Side-chain replacements in a minibinder against a DUF3310 domain-containing protein

The starting design was a 94-residue minibinder, modelled with its β-strands lying against a largely helical surface of the target, a DUF3310 domain-containing protein.

Target sequence: MKYRYNEGEILKELTEYINKTYGEHYATEGFQIQDVFNHLQIAEPFCRANAIKYLYRFGDKEGKNKKDLLKALHYSILLYHFSGMDK

Starting design: SKTITVTIDGDTTGSIVVVIPSPDDDDEVVVATPDANGEIELIVPDDVDIVTVIHLDPNGKSSIFIFDLDDDDLDPIVIDDATDVDVTITVEDN

A model of the two together, with the target as the first chain:
């Protein structure tokens, strides 16, 4: 399917970003982040807060940073999961 | 570095989580207990620009406070606001 706003290529890039970060994020910061996710009650508000934080940062003092958008999208995907919307 | 003091006023029953961005793109997550004055004191790098405070009560309700430390006015963006707490932050340069 051809998308009007390059959504297909954006989704591919997001997938590659998520796959890359699984080894970096959870291996490097794993025990602290895993403490948050192991306490399942906090995972939903944590992901929501971080998605909002990275959208808030986008276009601020660091300018427009693609990584902020990728992080916001990733945390939104995790929010989708932890809120039970992916049943 | 700078010293931040997170002050929580109200019913702090549950968990308090402070999220601190890192220059290397991984966030630091601190699960903290306020002292007798309702304060949590943290030393953070000078380049930390946003600090997020999450209160989660035992019933699964949450309040989220996002602080931009580069603003002259340290009023937070408040999200959900479902618990009975108010959170303020002060910053002291070291």
């Amino acid at each position: 399917m051809k998308y009007r706003y390059n959504e297909g290529e954006i989704l591919k890039e997001l997938t590659e970003y998520i796959n890359k970060t699984y080894g970096e994020h959870y291996a490097t910061e794993g025990f602290q982040i895993q403490d948050v996710f192991n306490h399942l009650q906090i995972a939903e508000p944590f992901c929501r807060a971080n998605a909002i934080k990275y959208l808030y940062r986008f276009g601020d003092k660091e300018g427009k940073n693609k990584k902020d958008l990728l992080k916001a999208l990733h945390y939104s995907i995790l929010l989708y999961h932890f809120s039970g919307m992916d049943k | 570095s700078k010293t931040i003091t997170v002050t929580i006023d109200g019913d702090t029953t549950g968990s308090i989580v402070v999220v601190i961005p890192s220059p290397d793109d991984d966030d630091e997550v601190v699960v903290a207990t306020p002292d007798a004055n309702g304060e949590i004191e943290l030393i953070v790098p000078d380049d930390v620009d946003i600090v997020t405070v999450i209160h989660l009560d035992p019933n699964g309700k949450s309040s989220i406070f996002i602080f931009d430390l580069d603003d002259d006015d340290l009023d937070p963006i408040v999200i959900d606001d479902a618990t009975d707490v108010d959170v303020t932050i002060t910053v002291e340069d070291n």

Binder Val17, Val19, Val29, Ile54, Leu56 and Ile64 covered a nonpolar patch formed by target Ile42, Pro45, Phe46 and Ala49. Further along the helix, binder isoleucines met target Ile52 and Tyr56, while binder aspartates paired with surrounding basic residues. All structures and effects on binding described here were computed, not measured. Each mutant was built on, and compared with, the best design so far, termed the working design.

T52V replaced binder Thr52, which only grazed target Ala49 and Lys53. The mutant was predicted to bind more loosely and could not be placed reliably on the target. Valine is about the size of threonine, so the lost hydroxyl may have mattered.

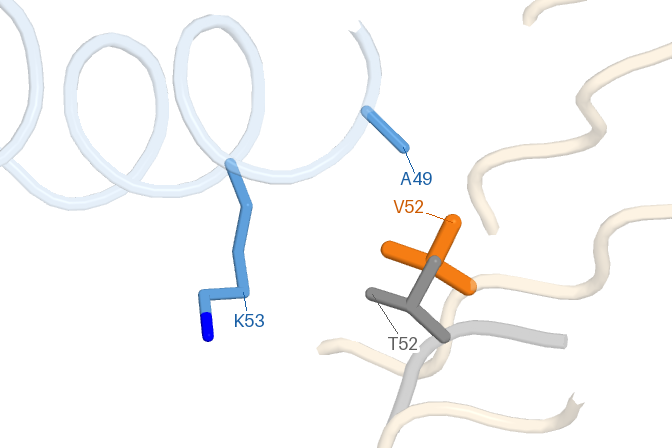
T52V, with the old side chain in gray, the new one in orange, and target Ala49 and Lys53 in blue. Throughout, dashed lines are the polar contacts of just the one model drawn; the discussion ignores those that don't recur across predictions.

I64V shortened binder Ile64, which rested on target Pro45 and Ala49. Judged against the working design, it diminished predicted binding. No dependable complex emerged, but valine may have been too short to cover these small target residues.

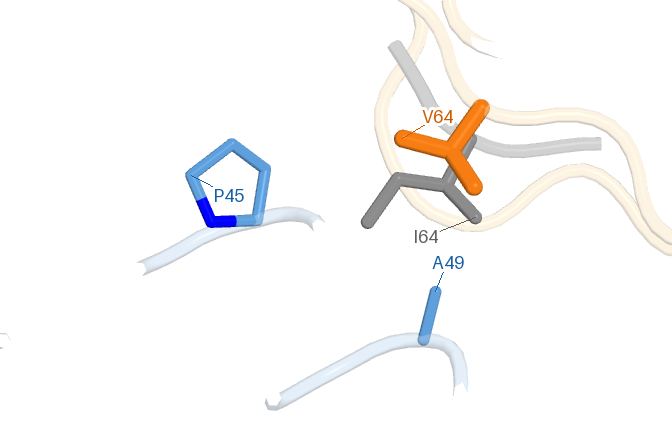
I64V beside target Pro45 and Ala49.

D80P removed the binder carboxylate paired with target Arg48. The computed comparison was a tie. Pro80 made no lasting target contact, and binder Asp27 lost its hydrogen bond to target Tyr54, suggesting that neither interaction was essential.

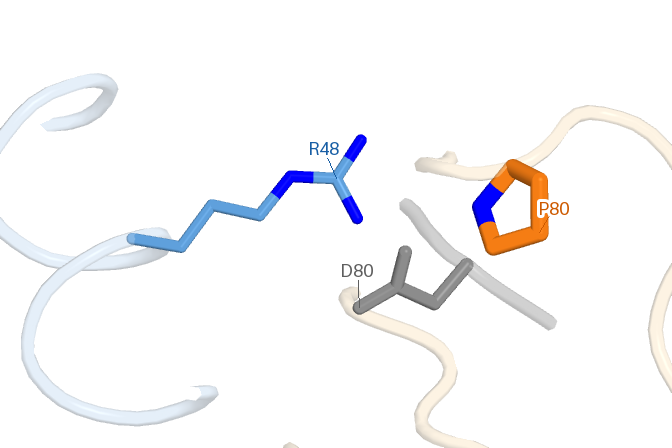
D80P beside target Arg48.

P21Q and D68E were made together. Binder Pro21 had brushed target Arg57, and binder Asp68 had hydrogen-bonded to target Tyr56 near the like-charged Asp60. Predicted binding held. In a shifted pose, Gln21 hydrogen-bonded to target Asn50 and Glu68 paired with target Lys53, which lost its salt bridge to binder Asp27. Gains and losses may have cancelled.

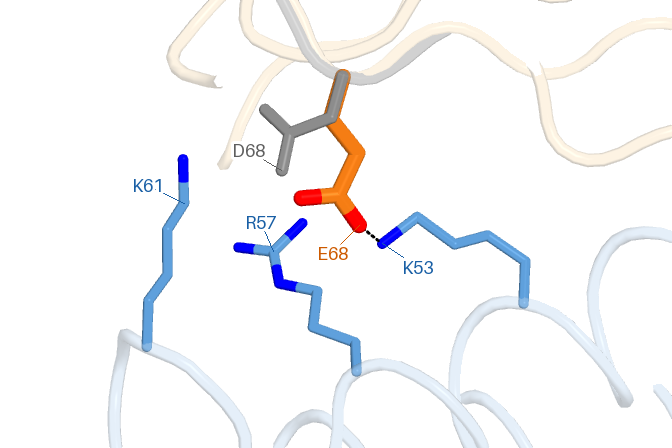
D68E with target Lys53, Arg57 and Lys61, the old binder superimposed on the new pose.

I50T put a small polar residue in place of binder Ile50, which lay against target Lys53, Tyr56 and Arg57. The prediction was a setback, with no trustworthy placement of the binder. Threonine probably covered less of the aromatic ring and the long basic side chains, while offering no charge in return.

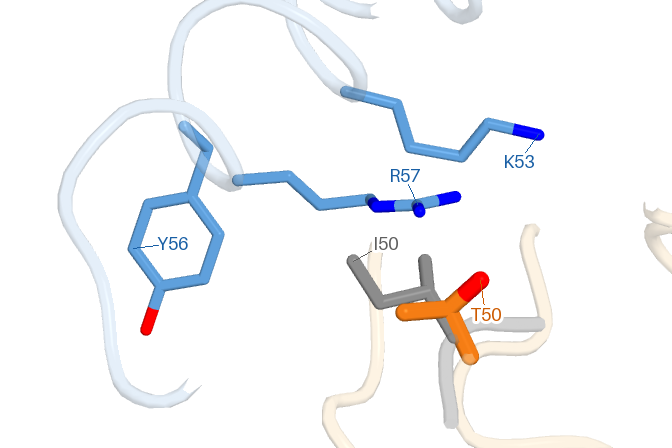
I50T among target Lys53, Tyr56 and Arg57.

I64Q introduced an amide where binder Ile64 met target Pro45 and Ala49. This mutant was expected to bind more loosely. Its pose was uncertain, but neither target side chain can form hydrogen bonds, so burying a polar group there was probably costly.

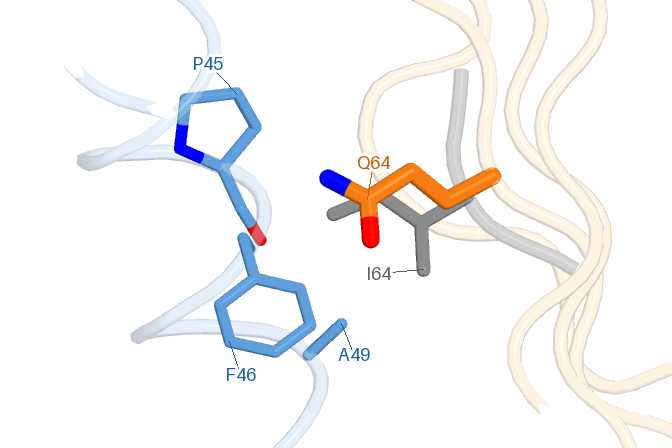
I64Q near target Pro45, Phe46 and Ala49.

D27Y and D80Y exchanged two binder acids for aromatic rings. Asp27 had engaged target Lys53 and Tyr54, and Asp80 had paired with target Arg48. Relative to the working design, the pair reduced modelled binding and gave no reliable pose. Lost charge or added bulk could have been responsible, and neither replacement was tested alone.

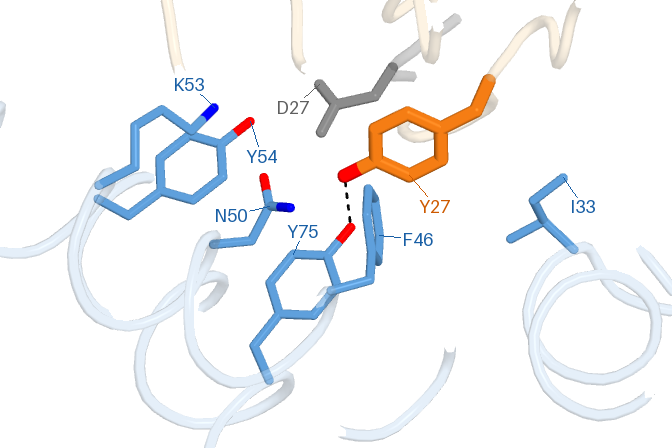
D27Y with target residues including Asn50, Lys53 and Tyr54.

I50D placed a negative charge where binder Ile50 touched target Lys53, Tyr56 and Arg57. Neither design had a predicted advantage. Asp50 gave up the tyrosine contact but formed salt bridges with both basic residues, which plausibly repaid the lost packing as threonine could not.

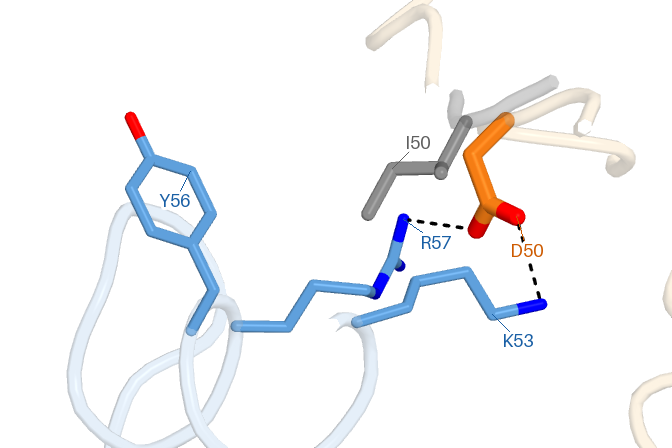
I50D among target Lys53, Tyr56 and Arg57.

V29L enlarged binder Val29, a neighbour of target Phe46. Computed binding stayed about level. Leu29 kept that contact and reached target Ile33, a gain perhaps offset when binder Asp25 lost interactions with target Lys67 and Lys71.

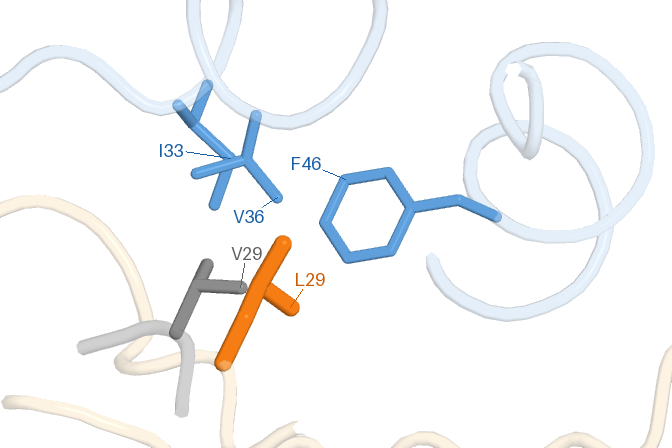
V29L near target Ile33, Val36 and Phe46.

I64M substituted a longer, flexible side chain for binder Ile64, over target Pro45 and Ala49. The change was predicted to be neutral. The binder shifted, and Met64 lay against target Arg48 and Ala49. Together with the valine and glutamine mutants, this suggested a need for a nonpolar residue of at least isoleucine's size.

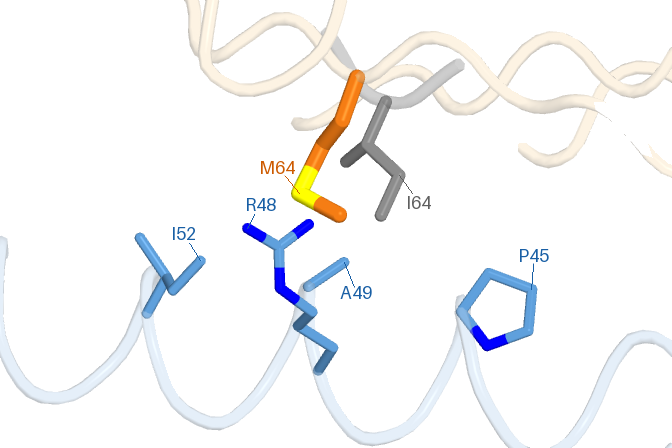
I64M with target Pro45, Arg48, Ala49 and Ile52.

L56S trimmed binder Leu56, which contacted target Gln41 and Ile42. The mutant was modelled to bind much like the working design. Ser56 still touched target Ile42 and added a hydrogen bond to the backbone of Gln41, so a large side chain seemed unnecessary here.

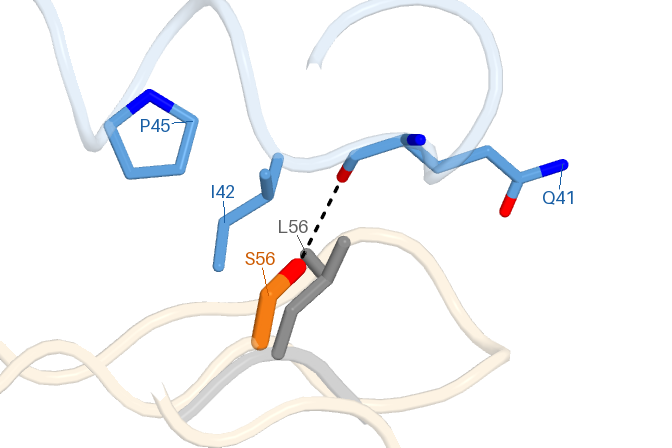
L56S beside target Gln41, Ile42 and Pro45.

V31L lengthened binder Val31, which had no consistent contact with the target. Judged against the working design, still the starting sequence, it greatly improved predicted binding and was carried forward. Leu31 lightly touched target Val36, Leu40 and Ile42, and binder Ile20 took over from Val19 against target Phe46. Leucine may have closed a gap at the edge of the nonpolar patch, although such faint contacts did not explain the size of the gain.

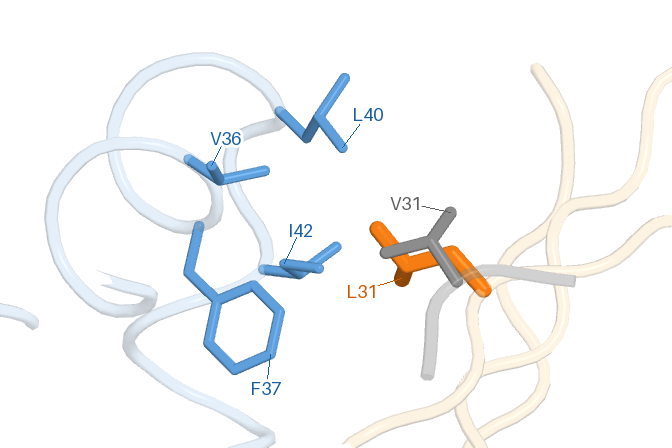
V31L facing target Val36, Phe37, Leu40 and Ile42.

I50W brought a large ring to the site where binder Ile50 met target Lys53, Tyr56 and Arg57. The computed advantage went to the working design. Trp50 kept all three partners, but the pose moved, separating binder Ile54 from target Ala49 and binder Ile66 from target Ile52. Despite new contacts elsewhere, the bulk may have levered the sheet away from the helix.

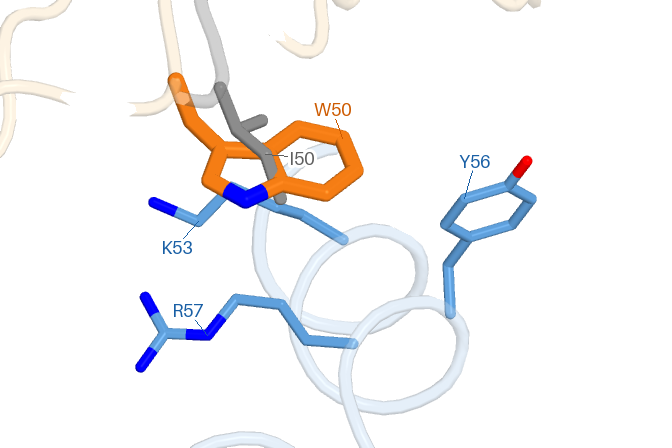
I50W among target Lys53, Tyr56 and Arg57.

L56V and I66L jointly altered binder Leu56, then touching target Ile42, and binder Ile66, touching target Ile52. Predicted binding improved, and both joined V31L in the working design. Val56 retained its partner, whereas Leu66 now lay against target Lys53 and Tyr56. Leucine's different branching may have suited that stretch of helix, but the two contributions could not be separated.

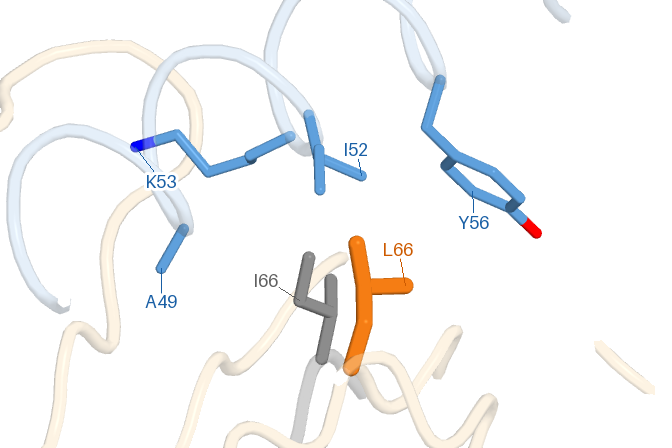
I66L with target Ala49, Ile52, Lys53 and Tyr56.

T52I enlarged binder Thr52, still in marginal contact with target Ala49 and Lys53. The modelled result was a setback. Ile52 packed against both, but binder Pro23 and Asp24 lost polar interactions with target Arg57. Since valine had also fared worse, this position appeared to favor threonine's hydroxyl over added nonpolar surface.

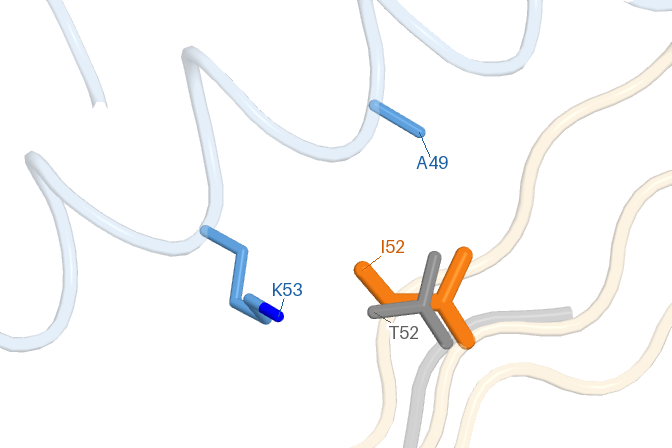
T52I beside target Ala49 and Lys53.

P21S replaced binder Pro21, which by then made no persistent target contact. The mutant was predicted to bind more tightly and became the working design. Ser21 hydrogen-bonded to target Lys53, binder Ser15 reached target Ile42, and binder Val17 met target Ile42 and Phe46, although the links from binder Pro23 and Asp24 to target Arg57 were lost. Besides supplying a hydroxyl, the replacement may have freed the strand from proline's constraint and let it settle onto the target.

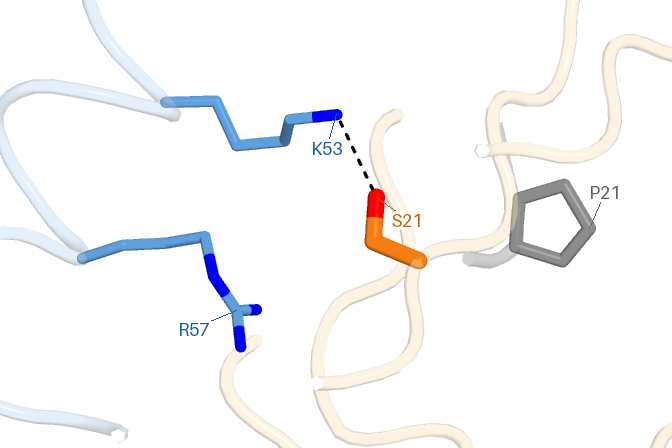
P21S with target Lys53 and Arg57, the old binder superimposed on the new pose.

V29M and I54M changed two binder residues that touched target Phe46, with Ile54 also covering target Ala49. Compared with the working design, they weakened computed binding. Met29 added target Phe31 and Ile33 to its contacts, while Met54 traded target Ala49 for Pro45, and binder Val17 left target Phe46. Flexible methionines may have fitted less snugly than the β-branched originals, though neither could be blamed individually.

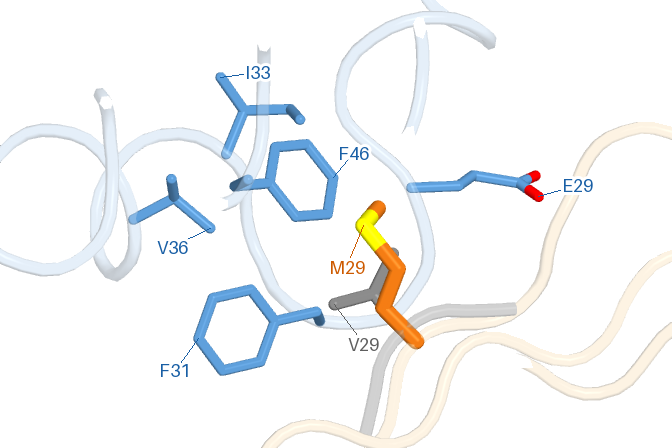
V29M with target residues including Phe31, Ile33 and Phe46.

V17F set an aromatic ring in place of binder Val17, which spanned target Ile42 and Phe46. The predicted advantage lay with the working design. Phe17 touched target His39 and Ile42 but not Phe46, and binder Ser15 lost its contact with target Ile42. The ring was probably too large for the space that valine had filled.

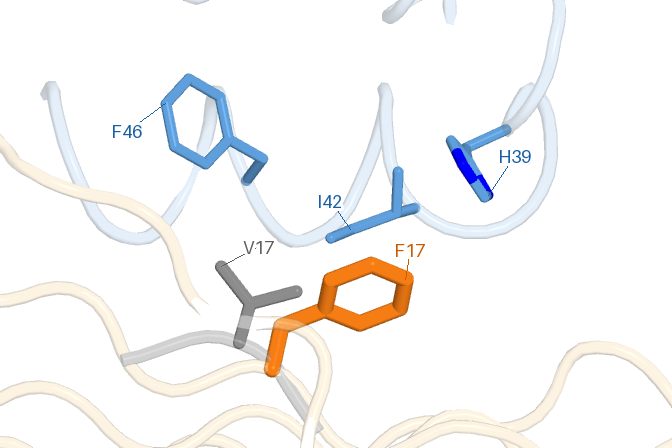
V17F near target His39, Ile42 and Phe46.

The best design overall carried P21S, V31L, L56V and I66L. It was predicted to bind far better than the starting design, and its interface was modelled with confidence.

Final design: SKTITVTIDGDTTGSIVVVISSPDDDDEVVLATPDANGEIELIVPDDVDIVTVIHVDPNGKSSIFLFDLDDDDLDPIVIDDATDVDVTITVEDN

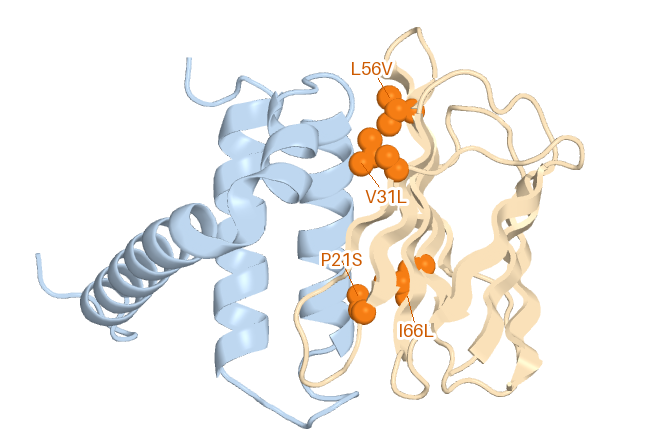
The final complex, with the target in pale blue, the binder in pale orange and the side chains that differ from the start as orange spheres.

Against this target, the predictions favored a sheet of medium-sized aliphatic side chains. Binder Val17, Val19, Val29 and Ile54 surrounded target Phe46, while binder Leu31 extended toward target Val36, Leu40 and Ile42. Binder position 64, over target Ala49, accepted isoleucine or methionine, and Val56 with Leu66 was favored as a pair. Near target Lys53, the preference was for small hydroxyl residues at binder positions 21 and 52, and for either isoleucine or a charge-matched aspartate at 50. Binder aspartates complemented the basic rim, although several individual salt bridges appeared dispensable. The predictions argued against large rings at binder positions 17 and 50, threonine at 50, valine or isoleucine at 52, valine or glutamine at 64, paired methionines at 29 and 54, and paired tyrosines at 27 and 80.